Engineer: The target is a COQ10 START domain-containing coenzyme Q-binding protein from Dermatophilaceae, possibly a single domain of it: MAVTLIRIVGARPPAVWAAVCDFAAHAHAMPRTTIWCDAGAPGVDWRFVARRRVGPLRVDDTMRITYWSPLGEGDEPESGHFELVREGPQLAGWAQIAVEPGPTRSSTRLTWREEVTSARLPLLTRPRVLRRAADVATARFFDHAIDHFSAAARSIEAGR

The starting binder is a nanobody: DVQLVESGGGSVQAGGSLRLSCAASGRTSDIFRVAWFRQAPGKEREFVVAINWLSGYTSYADSVKGRFTISVDNAKDTVYLQMNSLKPEDTAVYYCAAYLLARGRTKAEYYWGLGTQVTVSS

A model of the two together, with the target as the first chain:
Amino acid sequence: MAVTLIRIVGARPPAVWAAVCDFAAHAHAMPRTTIWCDAGAPGVDWRFVARRRVGPLRVDDTMRITYWSPLGEGDEPESGHFELVREGPQLAGWAQIAVEPGPTRSSTRLTWREEVTSARLPLLTRPRVLRRAADVATARFFDHAIDHFSAAARSIEAGR
Amino acid sequence: DVQLVESGGGSVQAGGSLRLSCAASGRTSDIFRVAWFRQAPGKEREFVVAINWLSGYTSYADSVKGRFTISVDNAKDTVYLQMNSLKPEDTAVYYCAAYLLARGRTKAEYYWGLGTQVTVSS
Repeated sequence: MAVTLIRIVGARPPAVWAAVCDFAAHAHAMPRTTIWCDAGAPGVDWRFVARRRVGPLRVDDTMRITYWSPLGEGDEPESGHFELVREGPQLAGWAQIAVEPGPTRSSTRLTWREEVTSARLPLLTRPRVLRRAADVATARFFDHAIDHFSAAARSIEAGR
Repeated sequence: DVQLVESGGGSVQAGGSLRLSCAASGRTSDIFRVAWFRQAPGKEREFVVAINWLSGYTSYADSVKGRFTISVDNAKDTVYLQMNSLKPEDTAVYYCAAYLLARGRTKAEYYWGLGTQVTVSS
């Protein structure tokens, strides 16, 4: 089951978009994580890998952009939207992120929709009880990620 | 796959109103965004309005702001376009288009309706 979070962030859409799309910088908020990105600017088929140390294990989490509609372009230039998939080896799933103007000129509506499963252990998430516990943990992780993006966006605005 | 069926087109005098509907069926749970486009004879298809299926955020082309209103009924998987203060320049075939989540595909999927004619007489 997918987790959907919609939050109002107290920064303008360009700053929020910049924060969310600075994929290499996201690792700096996570312990024992390094990120490797493809060369060039993000776009369809662009990849990044988050390598984490979880106890004695190294876990690689490979993500590929599957949809890219950057803020400032196209028919809806006030909004930005991208999607990605997780290509394993341990995690599978997809994510959808939208950055849209908020209810005030100084705010942003951030939509984060994601489903993450274990690529090696899908059976552990099939029972409804274990699936619900996994969904709750996922939602709490993304709430923390959104707090990080909000702080980064406000820092970008302050340093203008 | 998603199928889109537009309805509500027709002929109206300048200053009048019409309400278009776009009924979606099939993989409607994957719809992220719905947009209306229009194409007048001899012109390129142009963007009119879009709505984010989840958040309700809307964006309008400048030429229709204040006159057109988009809304969605998620229970019926239907998008509405209320068109007020119609002008002869609004005469076109109106197309509904749905953008669907890729969900691991290499490309986003767009699905188009067959269109509905709107004619505004002066």

How does it sit?

Analyst: All structures and binding changes here are computed, and none is confirmed by measurement. Numbering runs sequentially along each chain, not by an antibody scheme.

The binder covers several target strands and an acidic loop. In that loop, Glu76 forms a salt bridge with CDR1's Arg33 and a hydrogen bond with CDR2's Ser59. CDR2 also gathers around target Glu100, while CDR3 lies against target Tyr67, Glu83, Trp94 and Gln96.

Engineer: What does the mutation R33K do?

Analyst: It is predicted to bind better and becomes the current lead. Lysine keeps the salt bridge to target Glu76 and also packs against it, though binder Leu101 leaves target Trp94. The smaller charged group may fit the acidic loop more closely.

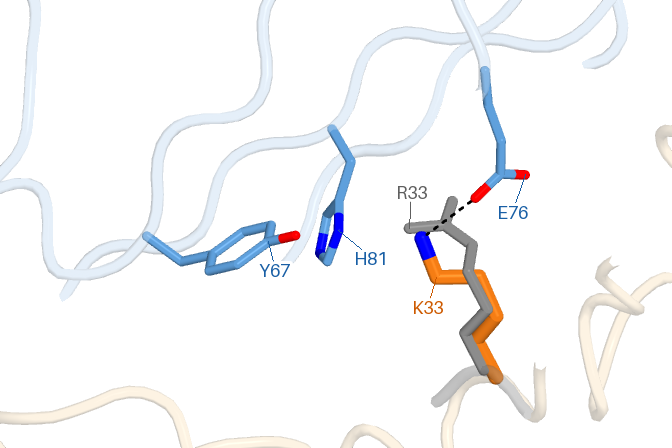
R33K, with the old side chain gray, the new one orange, and target Tyr67, Glu76 and His81 blue. Here and below, any dashes link polar atoms that lie close in one sampled model; some don't hold up in repeat predictions, and the text doesn't count them.

Engineer: And W53L/L54I, in CDR2?

Analyst: This candidate is more likely to bind, by the model, so both mutations stay. Position 53 has no stable target contact either way. Ile54 keeps leucine's packing against target Arg113 but not Ile6. Elsewhere, binder Leu101 regains target Trp94, while binder Tyr99 leaves target Tyr67 and His81. Neither mutation can be credited alone.

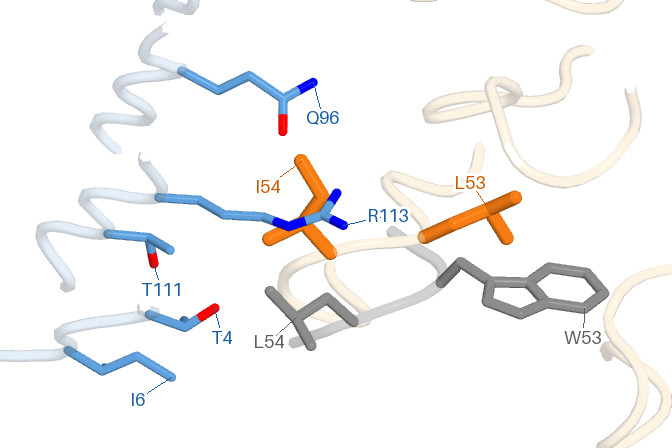
W53L/L54I with target Thr4, Ile6, Gln96, Thr111 and Arg113.

Engineer: What about L101F/Y110R, in CDR3?

Analyst: The pair is predicted to bind better and is carried forward. The contacts hardly explain why. Phe101 only grazes target Glu83 and Gln96, where leucine packs against both and Trp94, and Arg110 gives up tyrosine's contact with target Tyr67. Binder Asn52 does gain a hydrogen bond to target His81.

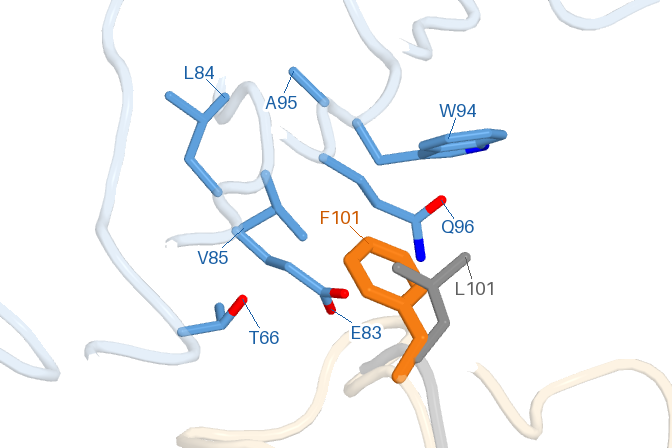
L101F among target residues including Glu83, Trp94 and Gln96.

Engineer: How does F32W/R103G/A108S fare?

Analyst: By the model it is more likely to bind, making it the current lead. Trp32 keeps phenylalanine's contact with target His81, but not Tyr67 or Glu83. Ser108 trades alanine's contacts with target Thr66 and Tyr67 for a hydrogen bond to Glu83, a natural partner for a hydroxyl. Position 103 skims target Trp94 before and after. The individual contributions cannot be separated.

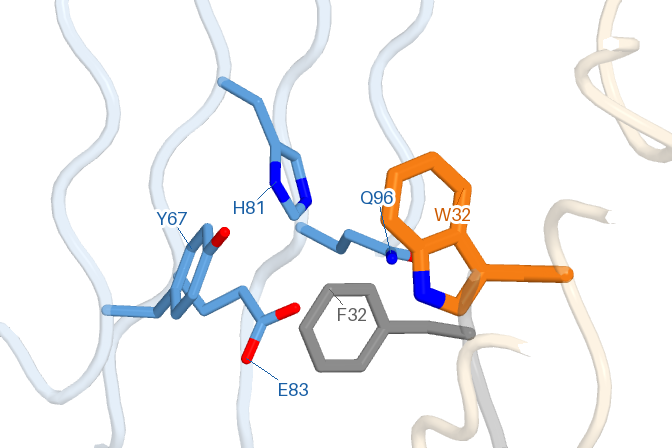
F32W with target Tyr67, His81, Glu83 and Gln96.

Engineer: What happens with S55K/Y57T?

Analyst: It is predicted to bind far worse and is dropped. In the current lead, Ser55 hydrogen-bonds to target Glu100, and Tyr57 rests against target Glu100 and Pro101. The candidate cannot be placed reliably, so blaming the loss of those contacts is an inference.

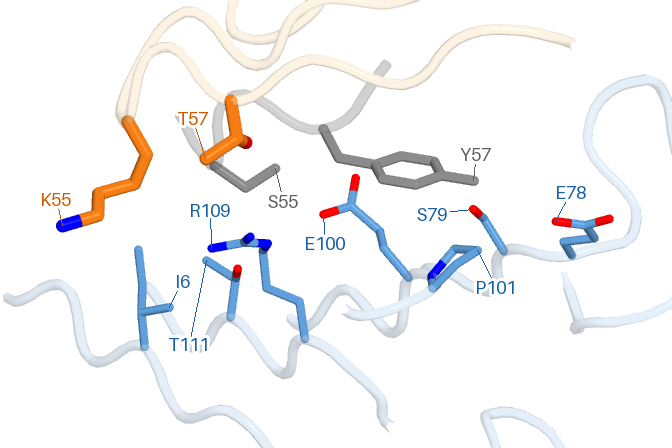
S55K/Y57T with target residues including Glu78, Glu100, Pro101 and Arg109.

Engineer: And Y57L alone?

Analyst: That is far less likely to bind, by the model, so tyrosine stays. Again no dependable pose emerges, but here a single mutation is responsible. Leucine probably cannot replace the broad ring lying over target Glu100 and Pro101.

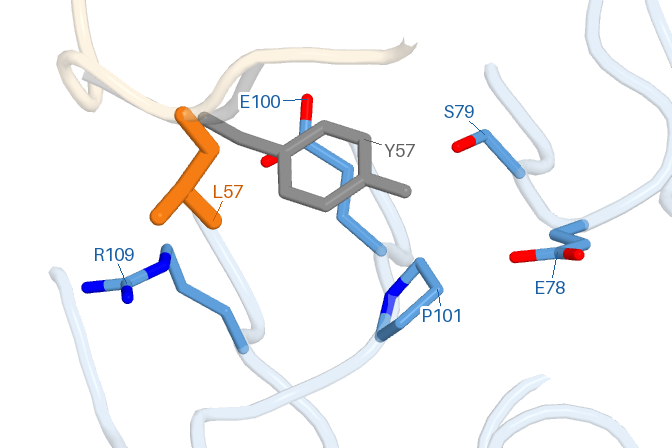
Y57L laid onto the earlier design's pose, with target Glu78, Ser79, Glu100, Pro101 and Arg109.

Engineer: What does W32R/S59N/G103M give?

Analyst: A candidate predicted to bind worse, which is set aside. Arg32 keeps target His81 and adds a salt bridge to Glu83, Asn59 preserves the hydrogen bond to target Glu76, and Met103 finds no lasting partner. However, the pose shifts, and binder Phe101 loses its packing against target Glu83, Trp94 and Gln96. That may outweigh the new charge pair.

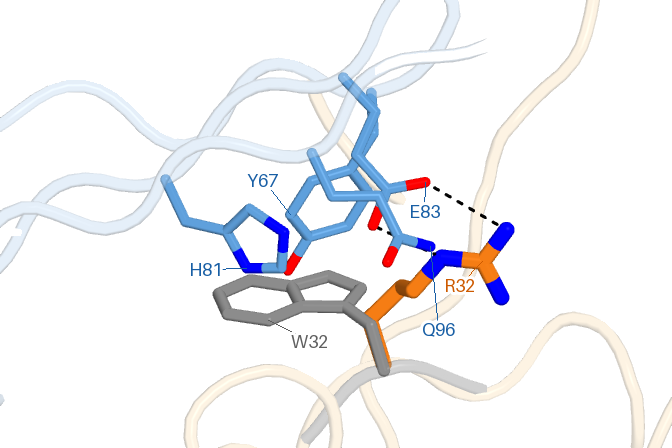
W32R, with the old binder laid onto the new pose, beside target Tyr67, His81, Glu83 and Gln96.

Engineer: How about A102G/E109Q?

Analyst: This one is predicted to bind better and becomes the current lead. Neither CDR3 position holds a steady target contact before or after, but binder Arg110 gains a salt bridge to target Asp75. Added flexibility, or the removal of a neighbouring negative charge, may help it reach the acidic loop.

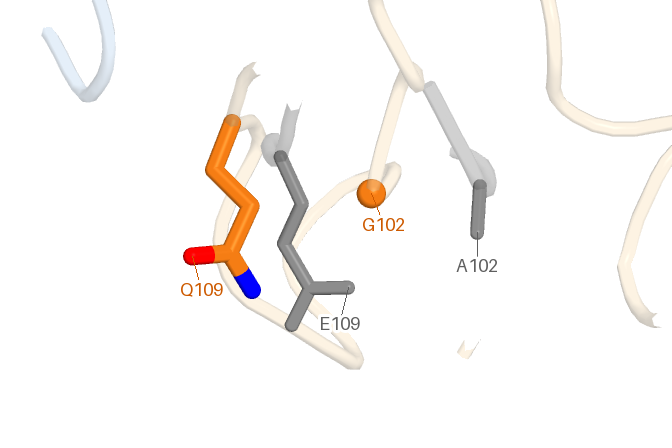
A102G/E109Q, with no target residue close enough to be drawn.

Engineer: What comes of N52H/S59R/F101L?

Analyst: By the model it is far less likely to bind, and it is not kept. His52 retains the hydrogen bond to target Glu100 and adds one to Glu76. Arg59 exchanges serine's bond to target Glu76 for a salt bridge to Glu78, and Leu101 touches the same residues as phenylalanine. Yet binder Phe37 and Arg110 both lose target Asp75, perhaps because the bulkier CDR2 side chains disturb the fit against that loop.

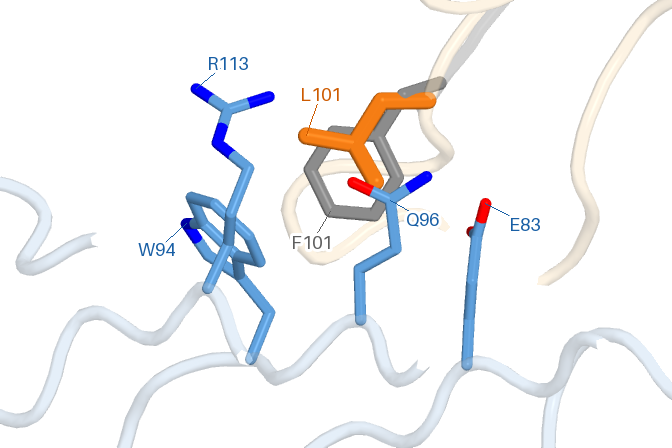
F101L with target Glu83, Trp94, Gln96 and Arg113.

Engineer: And G104N?

Analyst: It is predicted to bind worse, so glycine remains. A faint contact with target Val85 gives way to faint ones with Gly93 and Trp94, and binder Arg110 loses its bridge to target Asp75. CDR3 may need a backbone shape that glycine adopts more easily.

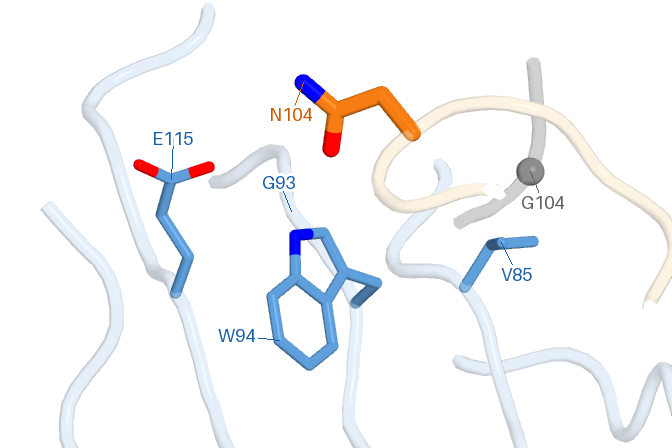
G104N with target Val85, Gly93, Trp94 and Glu115.

Engineer: How does K33R/F101L compare?

Analyst: Restoring these starting residues makes the binder far less likely to bind, by the model, and the current lead stands. Arg33 still pairs with target Glu76, and Leu101 still lies against target Glu83, Trp94 and Gln96. The cost may be indirect, since binder Ser59 and Arg110 lose their bonds to target Glu76 and Asp75, respectively.

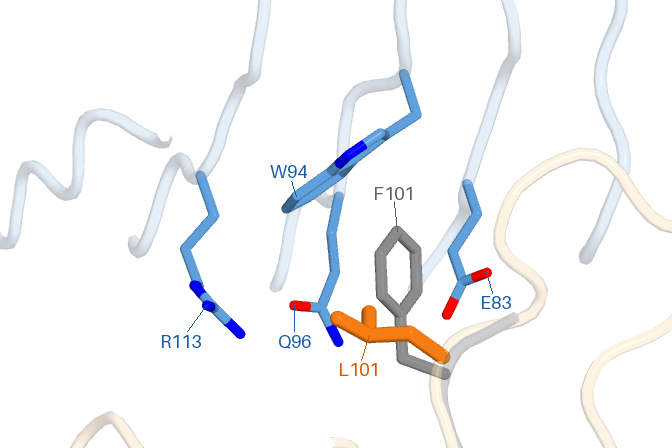
F101L beside target Glu83, Trp94, Gln96 and Arg113.

Engineer: What about K33E?

Analyst: It is predicted to bind far worse, and lysine is retained. There is no trustworthy pose, but glutamate would presumably turn the salt bridge with target Glu76 into repulsion.

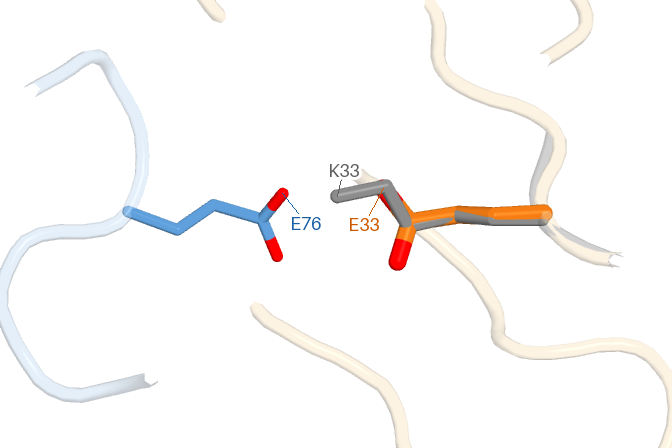
K33E laid onto the earlier design's pose, with target Glu76.

Engineer: And W32F/K33R?

Analyst: The model makes it less likely to bind, so neither mutation is adopted. Phe32 keeps the packing against target His81, and Arg33 the bridge to target Glu76. Binder Ser59 and Arg110 again lose their bonds to the acidic loop. Both K33R candidates share that pattern, suggesting arginine fits less well despite its charge.

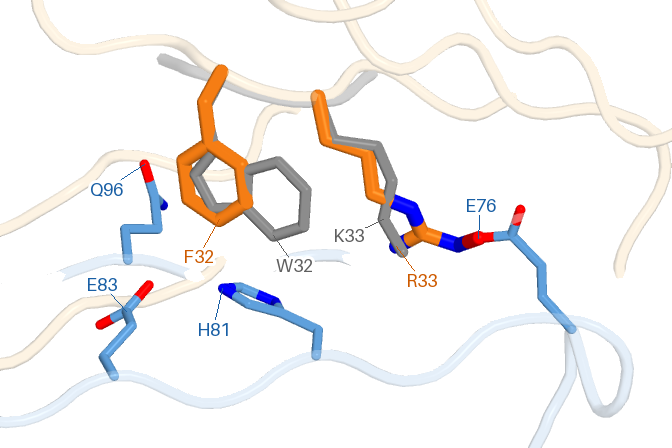
W32F/K33R with target Glu76, His81, Glu83 and Gln96.

Engineer: What does S108Y do?

Analyst: This candidate is predicted to bind far worse and is discarded. Tyrosine leans on target Tyr67 in place of serine's hydrogen bond to Glu83. Binder Phe101 also loses target Glu83, and binder Arg110 loses target Asp75. The large ring probably rearranges CDR3, and a new backbone bond from binder Gly102 to target Glu83 does not appear to compensate.

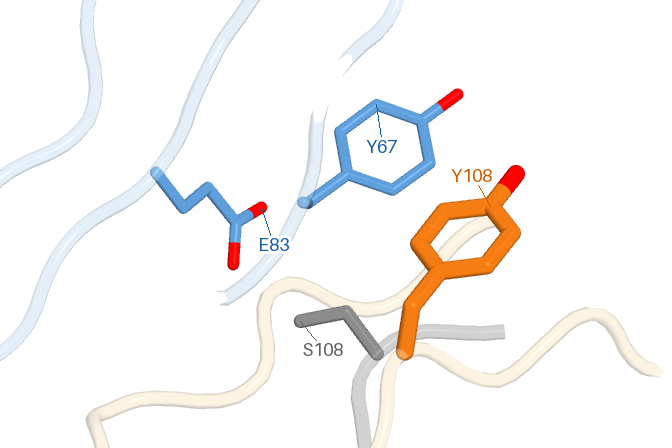
S108Y with target Tyr67 and Glu83.

Engineer: How does Y57N/G103L fare?

Analyst: It is far less likely to bind, by the model, leaving the current lead unchanged. Asn57 reaches target Glu100 but no longer Pro101. Leu103 packs against target Trp94, which glycine only brushes, while binder Ser59 and Arg110 lose their bonds to the acidic loop. Given Y57L, the missing ring is a plausible cause, though Leu103 may contribute.

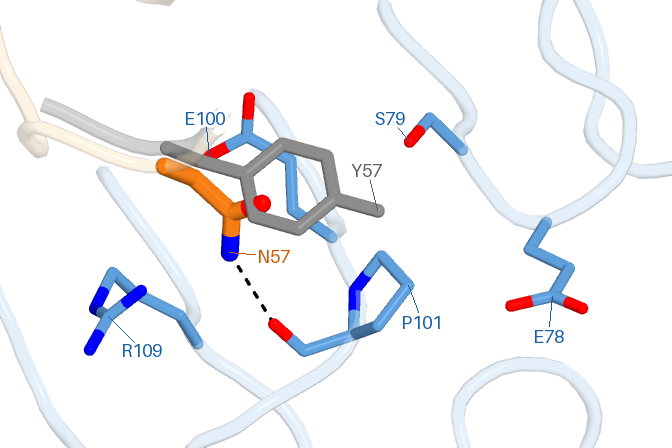
Y57N with target Glu78, Ser79, Glu100, Pro101 and Arg109.

Engineer: Which design is best overall?

Analyst: The one carrying F32W/R33K/W53L/L54I/L101F/A102G/R103G/A108S/E109Q/Y110R. It is predicted to bind far better than the start, with a confidently modelled interface.

Its sequence is: DVQLVESGGGSVQAGGSLRLSCAASGRTSDIWKVAWFRQAPGKEREFVVAINLISGYTSYADSVKGRFTISVDNAKDTVYLQMNSLKPEDTAVYYCAAYLFGGGRTKSQRYWGLGTQVTVSS

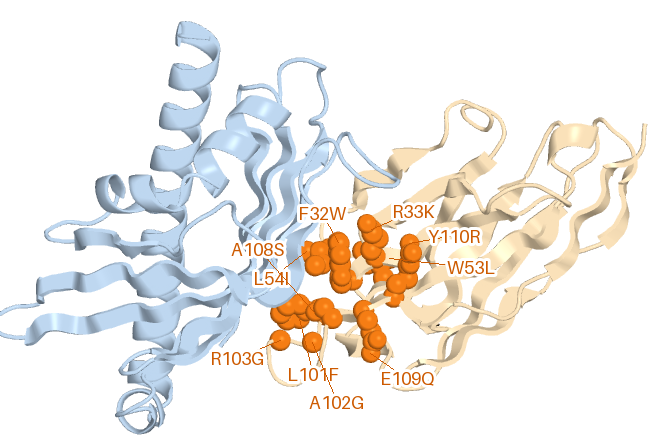
The whole final complex, with the target pale blue, the binder pale orange, and side chains that differ from the start as orange spheres.

Engineer: So what does this target want from a binder?

Analyst: At the target's acidic loop, the predictions favor well-placed positive charge: binder Lys33 against Glu76 and binder Arg110 against Asp75. The binder's Ser59 and framework residues Phe37 and Phe47 support them.

On the strands, they favor an aromatic Tyr57 over target Glu100 and Pro101, with binder Asn52 and Ser55 hydrogen-bonding to that glutamate, and a small, polar Ser108 facing target Glu83. They also lean toward binder Trp32 on target His81, binder Ile54 on target Arg113, and binder Phe101 across target Glu83, Trp94 and Gln96, although no candidate isolates those choices.

The predictions argue against an acid or arginine at binder position 33, losing the ring at 57, bulk at 108, and probably replacing the glycines at 103 and 104. New contacts are not enough in themselves, as several candidates gain some, loosen their hold on the acidic loop, and are predicted to bind worse.